User: The target is a DUF192 domain-containing protein from Cyanobacteriota: MLSALVLGAGCGPTPSTTEPPATTDNAPSTPTATETPMADPRGQQLAVTAVTTLGGEEIFLEVAATPQQQALGLMYRDALPSDRGMLFPMGRSRPVSFWMKNVPVALDMVFVHQGQIVGLIEAPPCTADPCPTYGPGSQLVDQVIELRAGRAAELGLAVGDEVVIREVGE

The starting design is a nanobody: EVQLVESGGGVVQPGRSLRLSCAASGFTLIYFIMHWVRQAPGKGLEWIGNIEFDGTKSYNPSLKSLVTISRDDSTNTLYLQMNSLRAEDTAIYYCARADFRSPIPVYWGKGTLVTVSS

This is the structural model for those sequences.
């Protein structure tokens, strides 16, 4: 019985998959609801509709525009990527003080008034009620940016630095 | 603008129940920590309790068996149910809203007077 099972597999070079050890993509992406899935479904993922340059690096901002979004903030979320933050527009300039209730990771809080940093605070997770609050005292604030803990130091941010926030596309 | 208007106060006999209302406007109350606070004549403010945006309630331990906080999001209204009222419950009752990301009350109503008298 002739069952010649042939075959020389041709040893042709195929295009190799190039896997760089670190992918550095310079094209800005404006992700929407397609961001990395959250570990806890109680958290919110907001549209990235703003960007700022801090310490020479672009930081893409999820904008907490509504009172509901500001109340929830980064509750139940894992650490932000290094190129991400959350922006809290305060409306009128006023003293503000933020707590870390239900925030599972430490955050850097950047308090801004009239385009200048007026406070920088690294806040730890709250481990027991009542949760303490953090703010630059009686100084006026019109915006707050929250970043991954340690990011403000990496970027070399200081009180008095300018902050320019730009809207980005839909 | 944030506004809080309390109502439902008045003269009641001891042992009766009373429900106070706080009508909120300029914000959606269910997304904030809302407080009830009272001030008896000649005394300081006494915290009654609060409700958080997720519905979690906390009460002053001395009042916990006598009061219930609730809300109705369709009418943007906060409620305080008080039972078995006593003369010592005579006070001005205030509702208050916390600031964003804070338990600290910063917006106050004008209050409603409750007088418990036979």
């Amino acid at each position: 019985m002739l069952s010649a099972l042939v075959l020389g597999a041709g040893c042709g070079p195929t295009p190799s998959t190039t896997e760089p050890p670190a992918t550095t993509d310079n094209a800005p992406s404006t992700p929407t609801a397609t961001e990395t899935p959250m570990a806890d479904p109680r958290g919110q993922q907001l549209a990235v509709t703003a960007v700022t340059t801090l310490g020479g690096e672009e930081i893409f901002l999820e904008v907490a525009a509504t009172p509901q979004q500001q109340a929830l903030g980064l509750m139940y979320r894992d650490a932000l990527p290094s190129d991400r933050g959350m922006l809290f527009p305060m409306g009128r300039s006023r003293p503000v003080s933020f707590w870390m209730k239900n925030v599972p990771v430490a955050l850097d809080m950047v308090f801004v008034h009239q385009g200048q940093i007026v406070g920088l605070i690294e806040a730890p997770p709250c481990t027991a009620d009542p949760c303490p609050t953090y703010g630059p005292g009686s100084q006026l604030v019109d915006q707050v940016i929250e970043l991954r803990a340690g990011r403000a130091a990496e970027l070399g941010l200081a009180v008095g630095d300018e902050v320019v926030i730009r809207e980005v596309g839909e | 603008e944030v506004q809080l208007v309390e109502s439902g106060g008045g003269v009641v006999q001891p042992g009766r129940s009373l429900r106070l209302s706080c009508a909120a406007s300029g914000f959606t109350l269910i997304y904030f920590i809302m407080h009830w606070v009272r001030q008896a004549p000649g005394k300081g403010l006494e915290w009654i309790g609060n409700i958080e945006f997720d519905g979690t309630k906390s009460y002053n331990p001395s009042l916990k068996s006598l009061v219930t906080i609730s809300r109705d999001d369709s009418t943007n209204t906060l409620y305080l149910q008080m039972n078995s009222l006593r003369a010592e419950d005579t006070a001005i009752y205030y509702c208050a809203r916390a600031d964003f990301r804070s338990p600290i009350p910063v917006y106050w109503g004008k209050g409603t007077l409750v007088t418990v008298s036979s």

How does it sit on the target?

Advisor: Structures and outcomes here are computed rather than measured, with effects on binding inferred from modelled complexes and how their interfaces score. Numbering is sequential along each chain, not by an antibody scheme.

In CDR1, Y31, F32 and I33 touch target Q68, P67 and W99, respectively. In CDR2, E52 forms a salt bridge with target K101, and F53 rests against target L72 and M75. In CDR3, D99 pairs with target R94, F100 meets target P67 and Q70, and P103 lies against target W99. Binder R101 contacts target F98, hydrogen-bonds to the backbone of target W99 and forms a salt bridge with target E146.

User: The first trial is Y to W at position 31, where the tyrosine touches target Q68. What happens?

Advisor: The variant is far superior by the score and becomes the working design. W31 covers both P67 and Q68 on a target helix. The pose shifts, bringing binder F53 to target A71, binder R101 to target F88, and binder Y107 into a hydrogen bond with target R92. The larger ring probably seats the nanobody better against the helix.

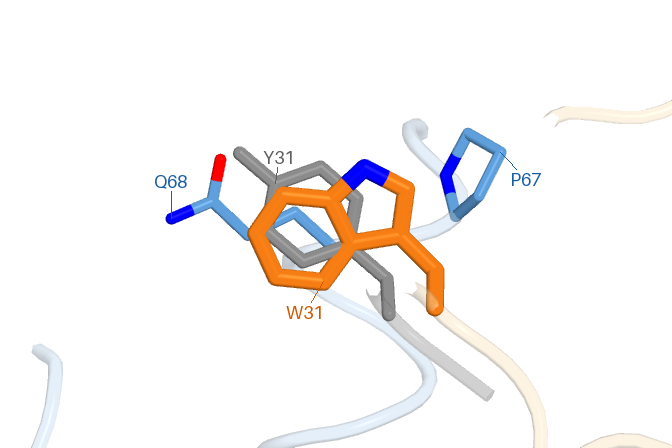
Y to W at position 31, with the old side chain gray, the new one orange, and target P67 and Q68 blue. In every panel, a dashed line is a polar contact in that particular model; only those that persist from model to model count as bonds in the text.

User: What about R to L at position 101? The arginine engages target F88, F98, W99 and E146.

Advisor: It underperforms badly in silico, and the complex cannot be modelled reliably. Leucine has neither the charge nor the side-chain hydrogen bond donors that this site appears to need.

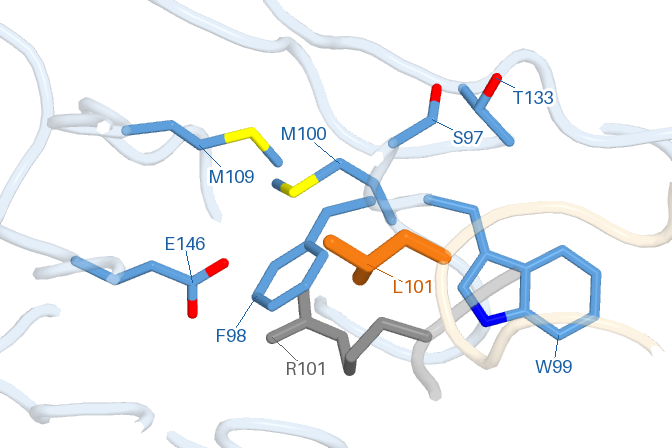
R to L at position 101, overlaid on the earlier pose, with target F98, W99 and E146.

User: Binder F53 now rests on target A71 and M75. How does F to R at position 53 fare?

Advisor: It is inferior by the score. The arginine only grazes target L72 and Y76, the nanobody moves, and its W31 loses target P67. This largely nonpolar patch probably suits a phenyl ring better than a charge.

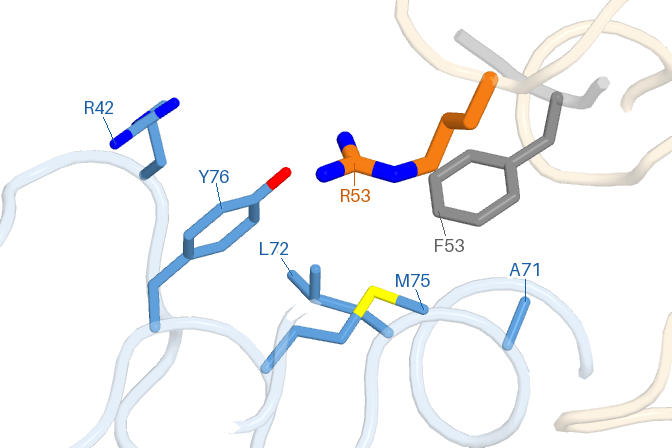
F to R at position 53, with target A71, L72, M75 and Y76.

User: And P to V at position 103, where the proline sits against target W99 and T133?

Advisor: The variant is far inferior by the score, with no dependable placement on the target. Proline's ring may hold CDR3 in a shape that branched valine cannot maintain.

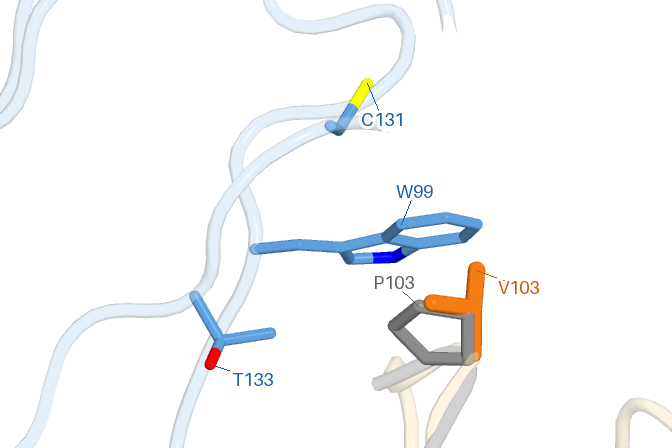
P to V at position 103, superimposed on the earlier pose, with target W99, C131 and T133.

User: Binder F100 touches target P67, Q70 and M90. What does F to T at position 100 do?

Advisor: It outperforms the working design in silico and is carried forward. T100 touches target Q70 and hydrogen-bonds to it, and binder R101 now reaches that glutamine too. A smaller residue may let the loop settle closer.

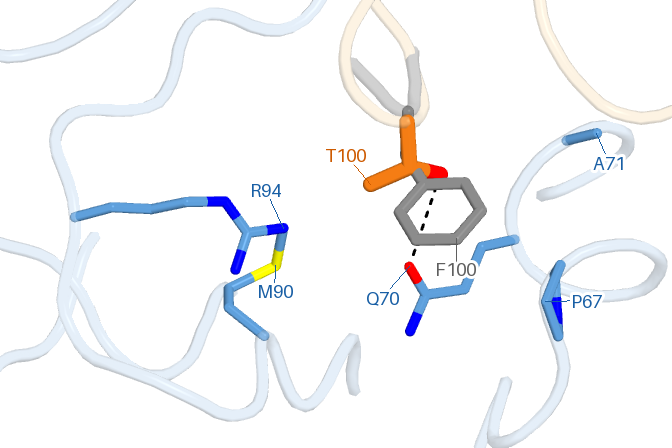
F to T at position 100, with target P67, Q70 and M90.

User: What if that hydrogen-bonding partner of target Q70 changes, with T to V at position 100?

Advisor: The two are about level by the score, so T100 stays. Valine has a similar shape and still touches target Q70 without the hydrogen bond, suggesting that size matters more here than the hydroxyl.

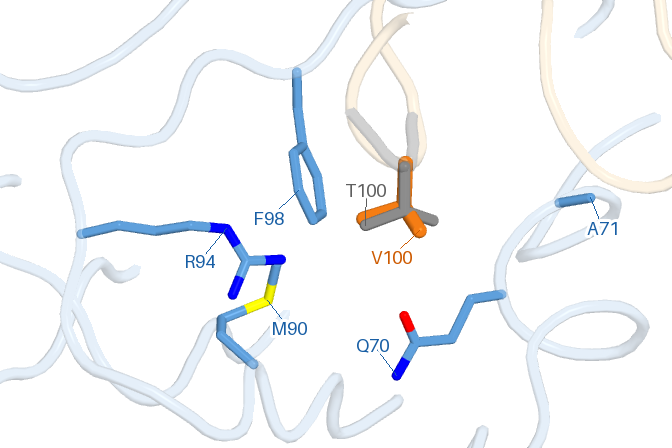
T to V at position 100, with target Q70, A71 and M90.

User: Binder S58 has no consistent contact with the target. What comes of S to K at position 58?

Advisor: Performance in silico is essentially unchanged, and the working design keeps serine. The pose shifts, but the lysine finds no lasting partner either.

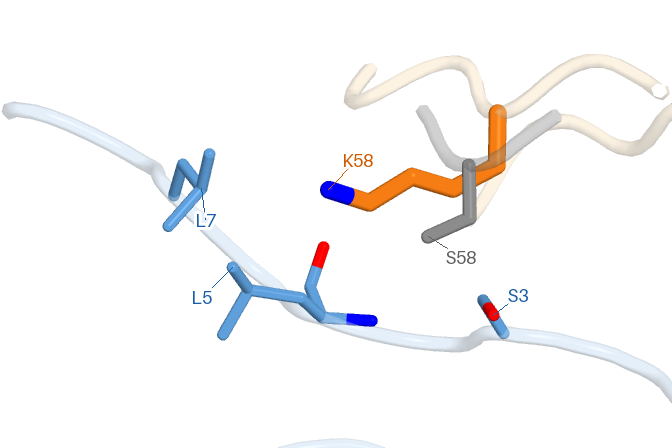
S to K at position 58, with target S3, L5 and L7.

User: How about W to F at position 31, where the tryptophan spans target P67 and Q68?

Advisor: This substitution underperforms by a wide margin in silico. F31 keeps only target Q68, the nanobody shifts, and its T100 loses the hydrogen bond to target Q70. Like tyrosine, phenylalanine seems too small to cover both helix residues.

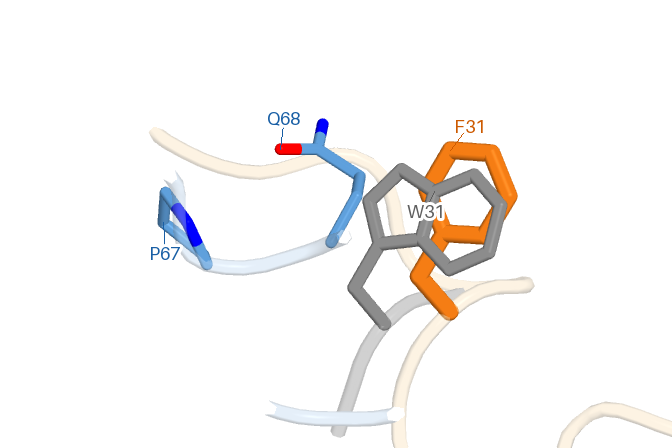
W to F at position 31, with target P67 and Q68.

User: The next trial combines I to V at position 33 with S to K at position 58. The isoleucine touches target W99, while the serine has no regular partner. What is the result?

Advisor: The pair is superior by the score, and both substitutions enter the working design. V33 still touches target W99. K58 now lies against target D129 and forms a salt bridge with it, though it also approaches the positive target K101. Since K58 alone makes little difference, valine may help by itself or by letting the lysine reach its partner. No trial isolates V33.

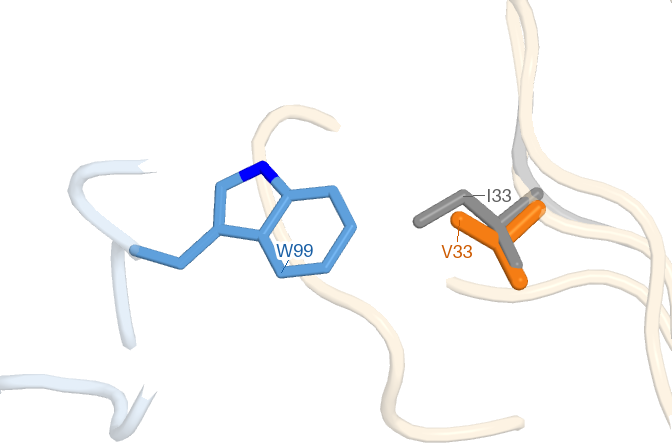
I to V at position 33, with target W99.

User: Binder R101 now contacts target Q70, F88, F98, W99 and E146. What follows from R to G at position 101?

Advisor: By the score, the variant is greatly inferior, and no trustworthy pose emerges. Glycine removes the whole side chain and probably loosens the loop as well.

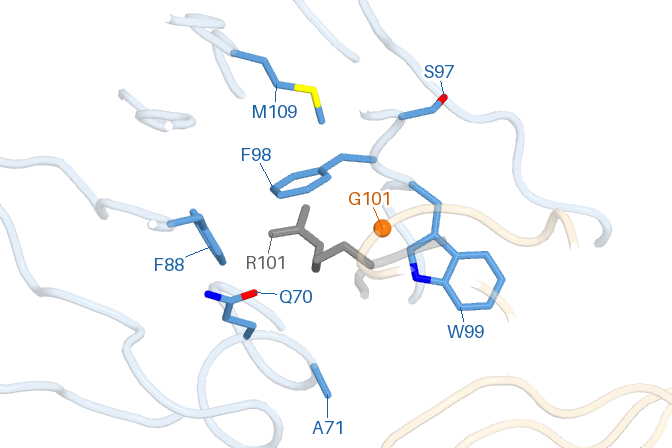
R to G at position 101, overlaid on the earlier pose, with target Q70, F88, F98 and W99.

User: And F to I at position 32, whose ring leans on target P67?

Advisor: It underperforms in silico. I32 makes no persistent contact with the target, perhaps because its shorter, branched side chain cannot reach the proline as a flat ring does.

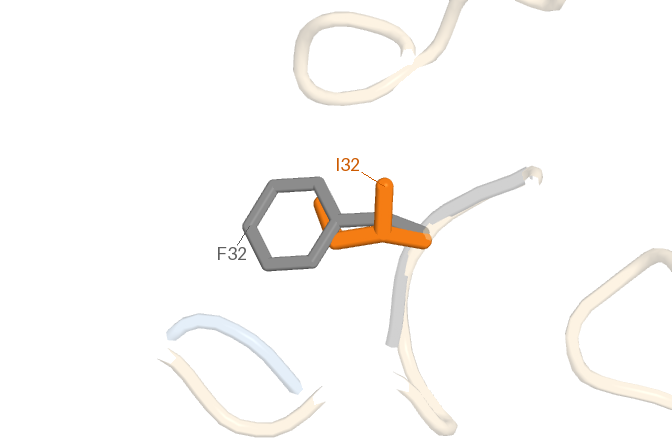
F to I at position 32, with the old binder laid onto the new pose and no target residue near enough to draw.

User: Binder S102 only brushes target S97, W99 and T133. How does S to Y at position 102 compare?

Advisor: It is far inferior by the score, and its placement is uncertain. There may be too little room for a bulky ring where CDR3 runs alongside the target backbone.

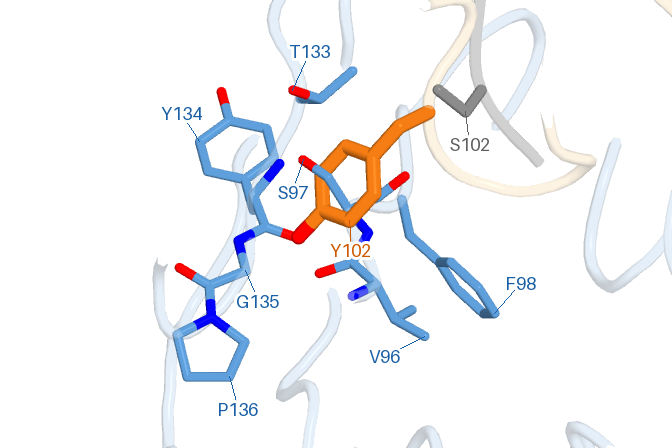
S to Y at position 102, superimposed on the earlier pose, with target S97, F98 and T133.

User: What about T to F at position 100, restoring the starting residue where threonine hydrogen-bonds to target Q70?

Advisor: The reversal underperforms heavily in silico. F100 touches target P67 and Q70 but lacks the hydrogen bond. Because valine does without that bond at little cost, the ring's bulk is the likelier problem.

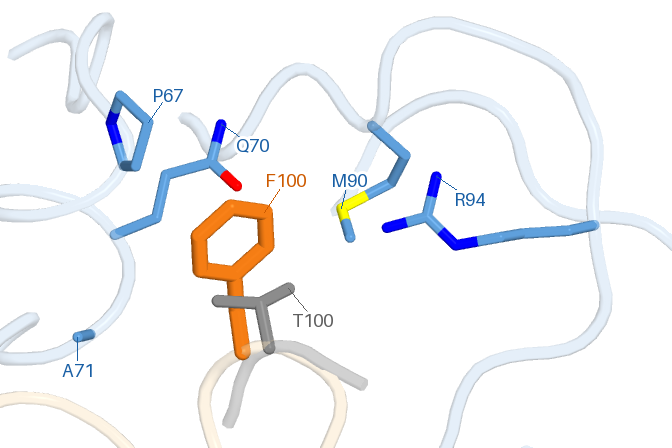
T to F at position 100, with target P67, Q70 and M90.

User: Binder F32 still lies against target P67. What does F to Y at position 32 give?

Advisor: It gives a variant that is superior by the score and becomes the working design. Y32 touches the same target proline, consistent with a preference for a ring here. The contacts do not explain the advantage of the added hydroxyl.

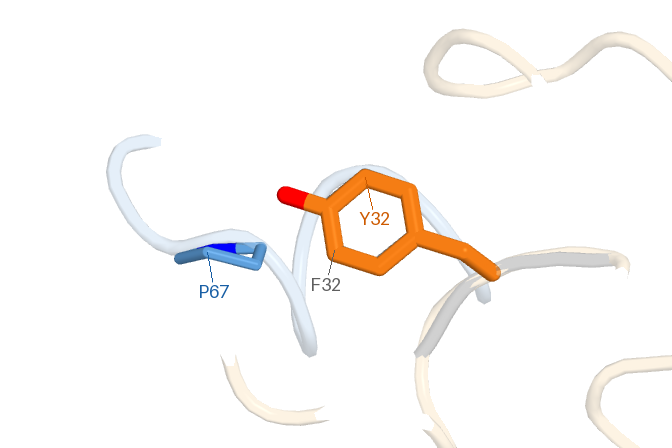
F to Y at position 32, with the old binder laid onto the new pose beside target P67.

User: How does R to N at position 101 do? The arginine bridges to target E146 and contacts target Q70, F88, F98 and W99.

Advisor: In silico, it underperforms severely. In a shifted pose, N101 keeps target F98 and the backbone pairing with target W99, and hydrogen-bonds to the backbone of target Q70, while binder W31 gains target A71. However, the links to target F88 and E146 and the other hydrogen bond to target W99 disappear. A short, neutral side chain apparently cannot replace arginine's reach and charge.

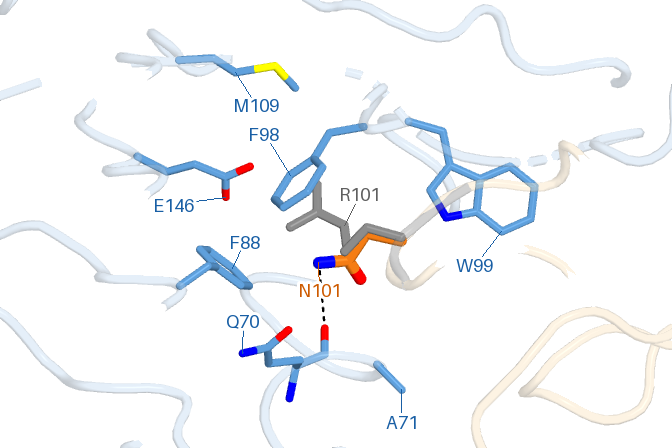
R to N at position 101, with target Q70, F88, F98, W99 and E146.

User: Suppose R to E at position 101 comes with I to M at position 104. The arginine holds that same network, and the isoleucine just skims target S97 and T133. What then?

Advisor: Together they are far inferior by the score, and the modelled complex is unreliable. Glutamate could be repelled by target E146, but the effects of the two substitutions cannot be separated.

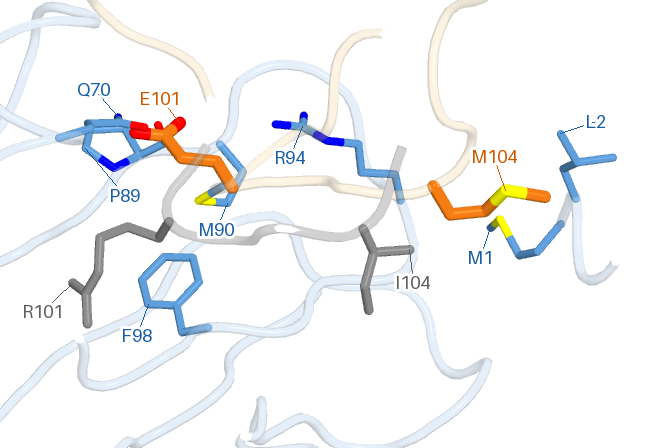
R to E at position 101 and I to M at position 104, overlaid on the earlier pose, with target Q70, M90, R94 and F98.

User: What happens with P to A at position 103, replacing the proline against target W99 and T133?

Advisor: The variant underperforms in silico. A103 keeps target W99 but loses T133, and binder E52 loses contact with target W99. Binder R101 gives up its salt bridge to target E146 and a hydrogen bond to the target W99 backbone, bonding instead to the backbone of target Q70 and A71. Proline probably helps aim the arginine by stiffening the loop.

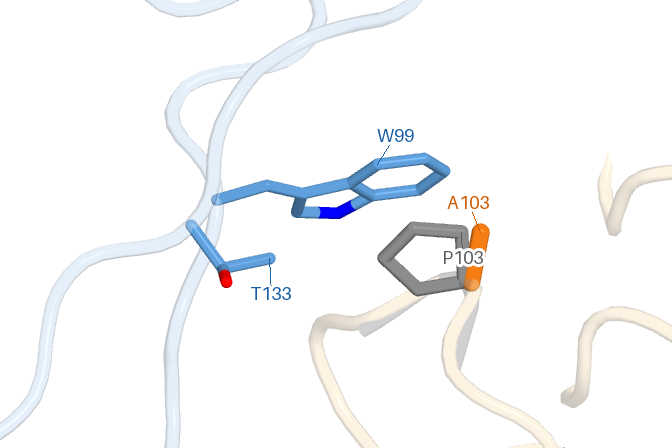
P to A at position 103, with target W99 and T133.

User: And Y to Q at position 107, where the tyrosine now only grazes target R92?

Advisor: It roughly ties by the score, so Y107 stays. Q107 has no stable partner, and the pose shifts. Binder W31 gains target A71, while binder R101 exchanges its salt bridge to target E146 for hydrogen bonds to the backbone of target Q70 and A71. These changes may offset each other, suggesting that the salt bridge is only part of arginine's value.

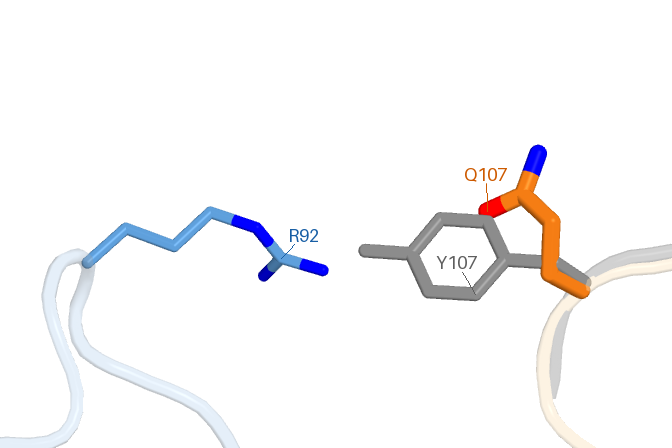
Y to Q at position 107, with target R92.

User: Which design ranks best overall?

Advisor: It is the working design carrying W31, Y32, V33, K58 and T100: EVQLVESGGGVVQPGRSLRLSCAASGFTLIWYVMHWVRQAPGKGLEWIGNIEFDGTKKYNPSLKSLVTISRDDSTNTLYLQMNSLRAEDTAIYYCARADTRSPIPVYWGKGTLVTVSS

It far outperforms the starting design in silico, and its interface is predicted with confidence.

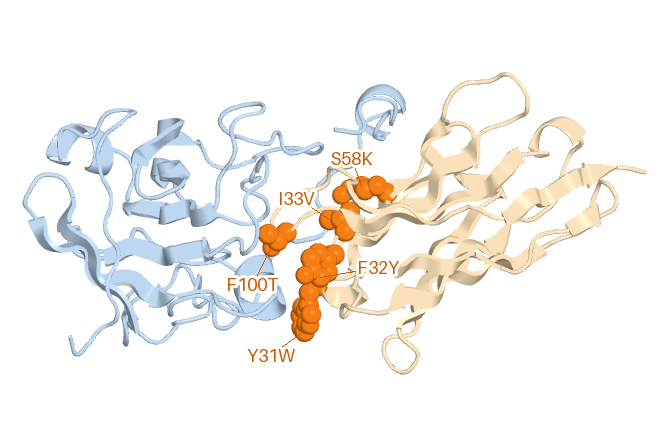
The whole final complex, with the target pale blue, the binder pale orange, and side chains that differ from the start as orange spheres.

User: What does this target want from a binder?

Advisor: The predictions favor a CDR3 built around arginine at position 101, which lies against target Q70, F88 and F98, bonds to the target W99 backbone and reaches target E146. Around it, they favor compact threonine or valine at 100, serine over a bulky ring at 102, and proline at 103.

For the target helix, they favor aromatic residues: tryptophan at 31 against target P67 and Q68, tyrosine at 32 against target P67, and phenylalanine at 53 against target A71, L72 and nearby M75. Valine at 33 and lysine at 58 are favored as a pair, meeting target W99 and D129. Binder E52 and D99 add modelled salt bridges to target K101 and R94, and binder V37, P105 and W108 gather around target L5, though no trial tests these positions.

Position 107 tolerates glutamine. For predicted binding, the changes to avoid are replacing binder R101 or P103, putting large rings at 100 or 102, shrinking the ring at 31, removing it at 32, and placing arginine at 53.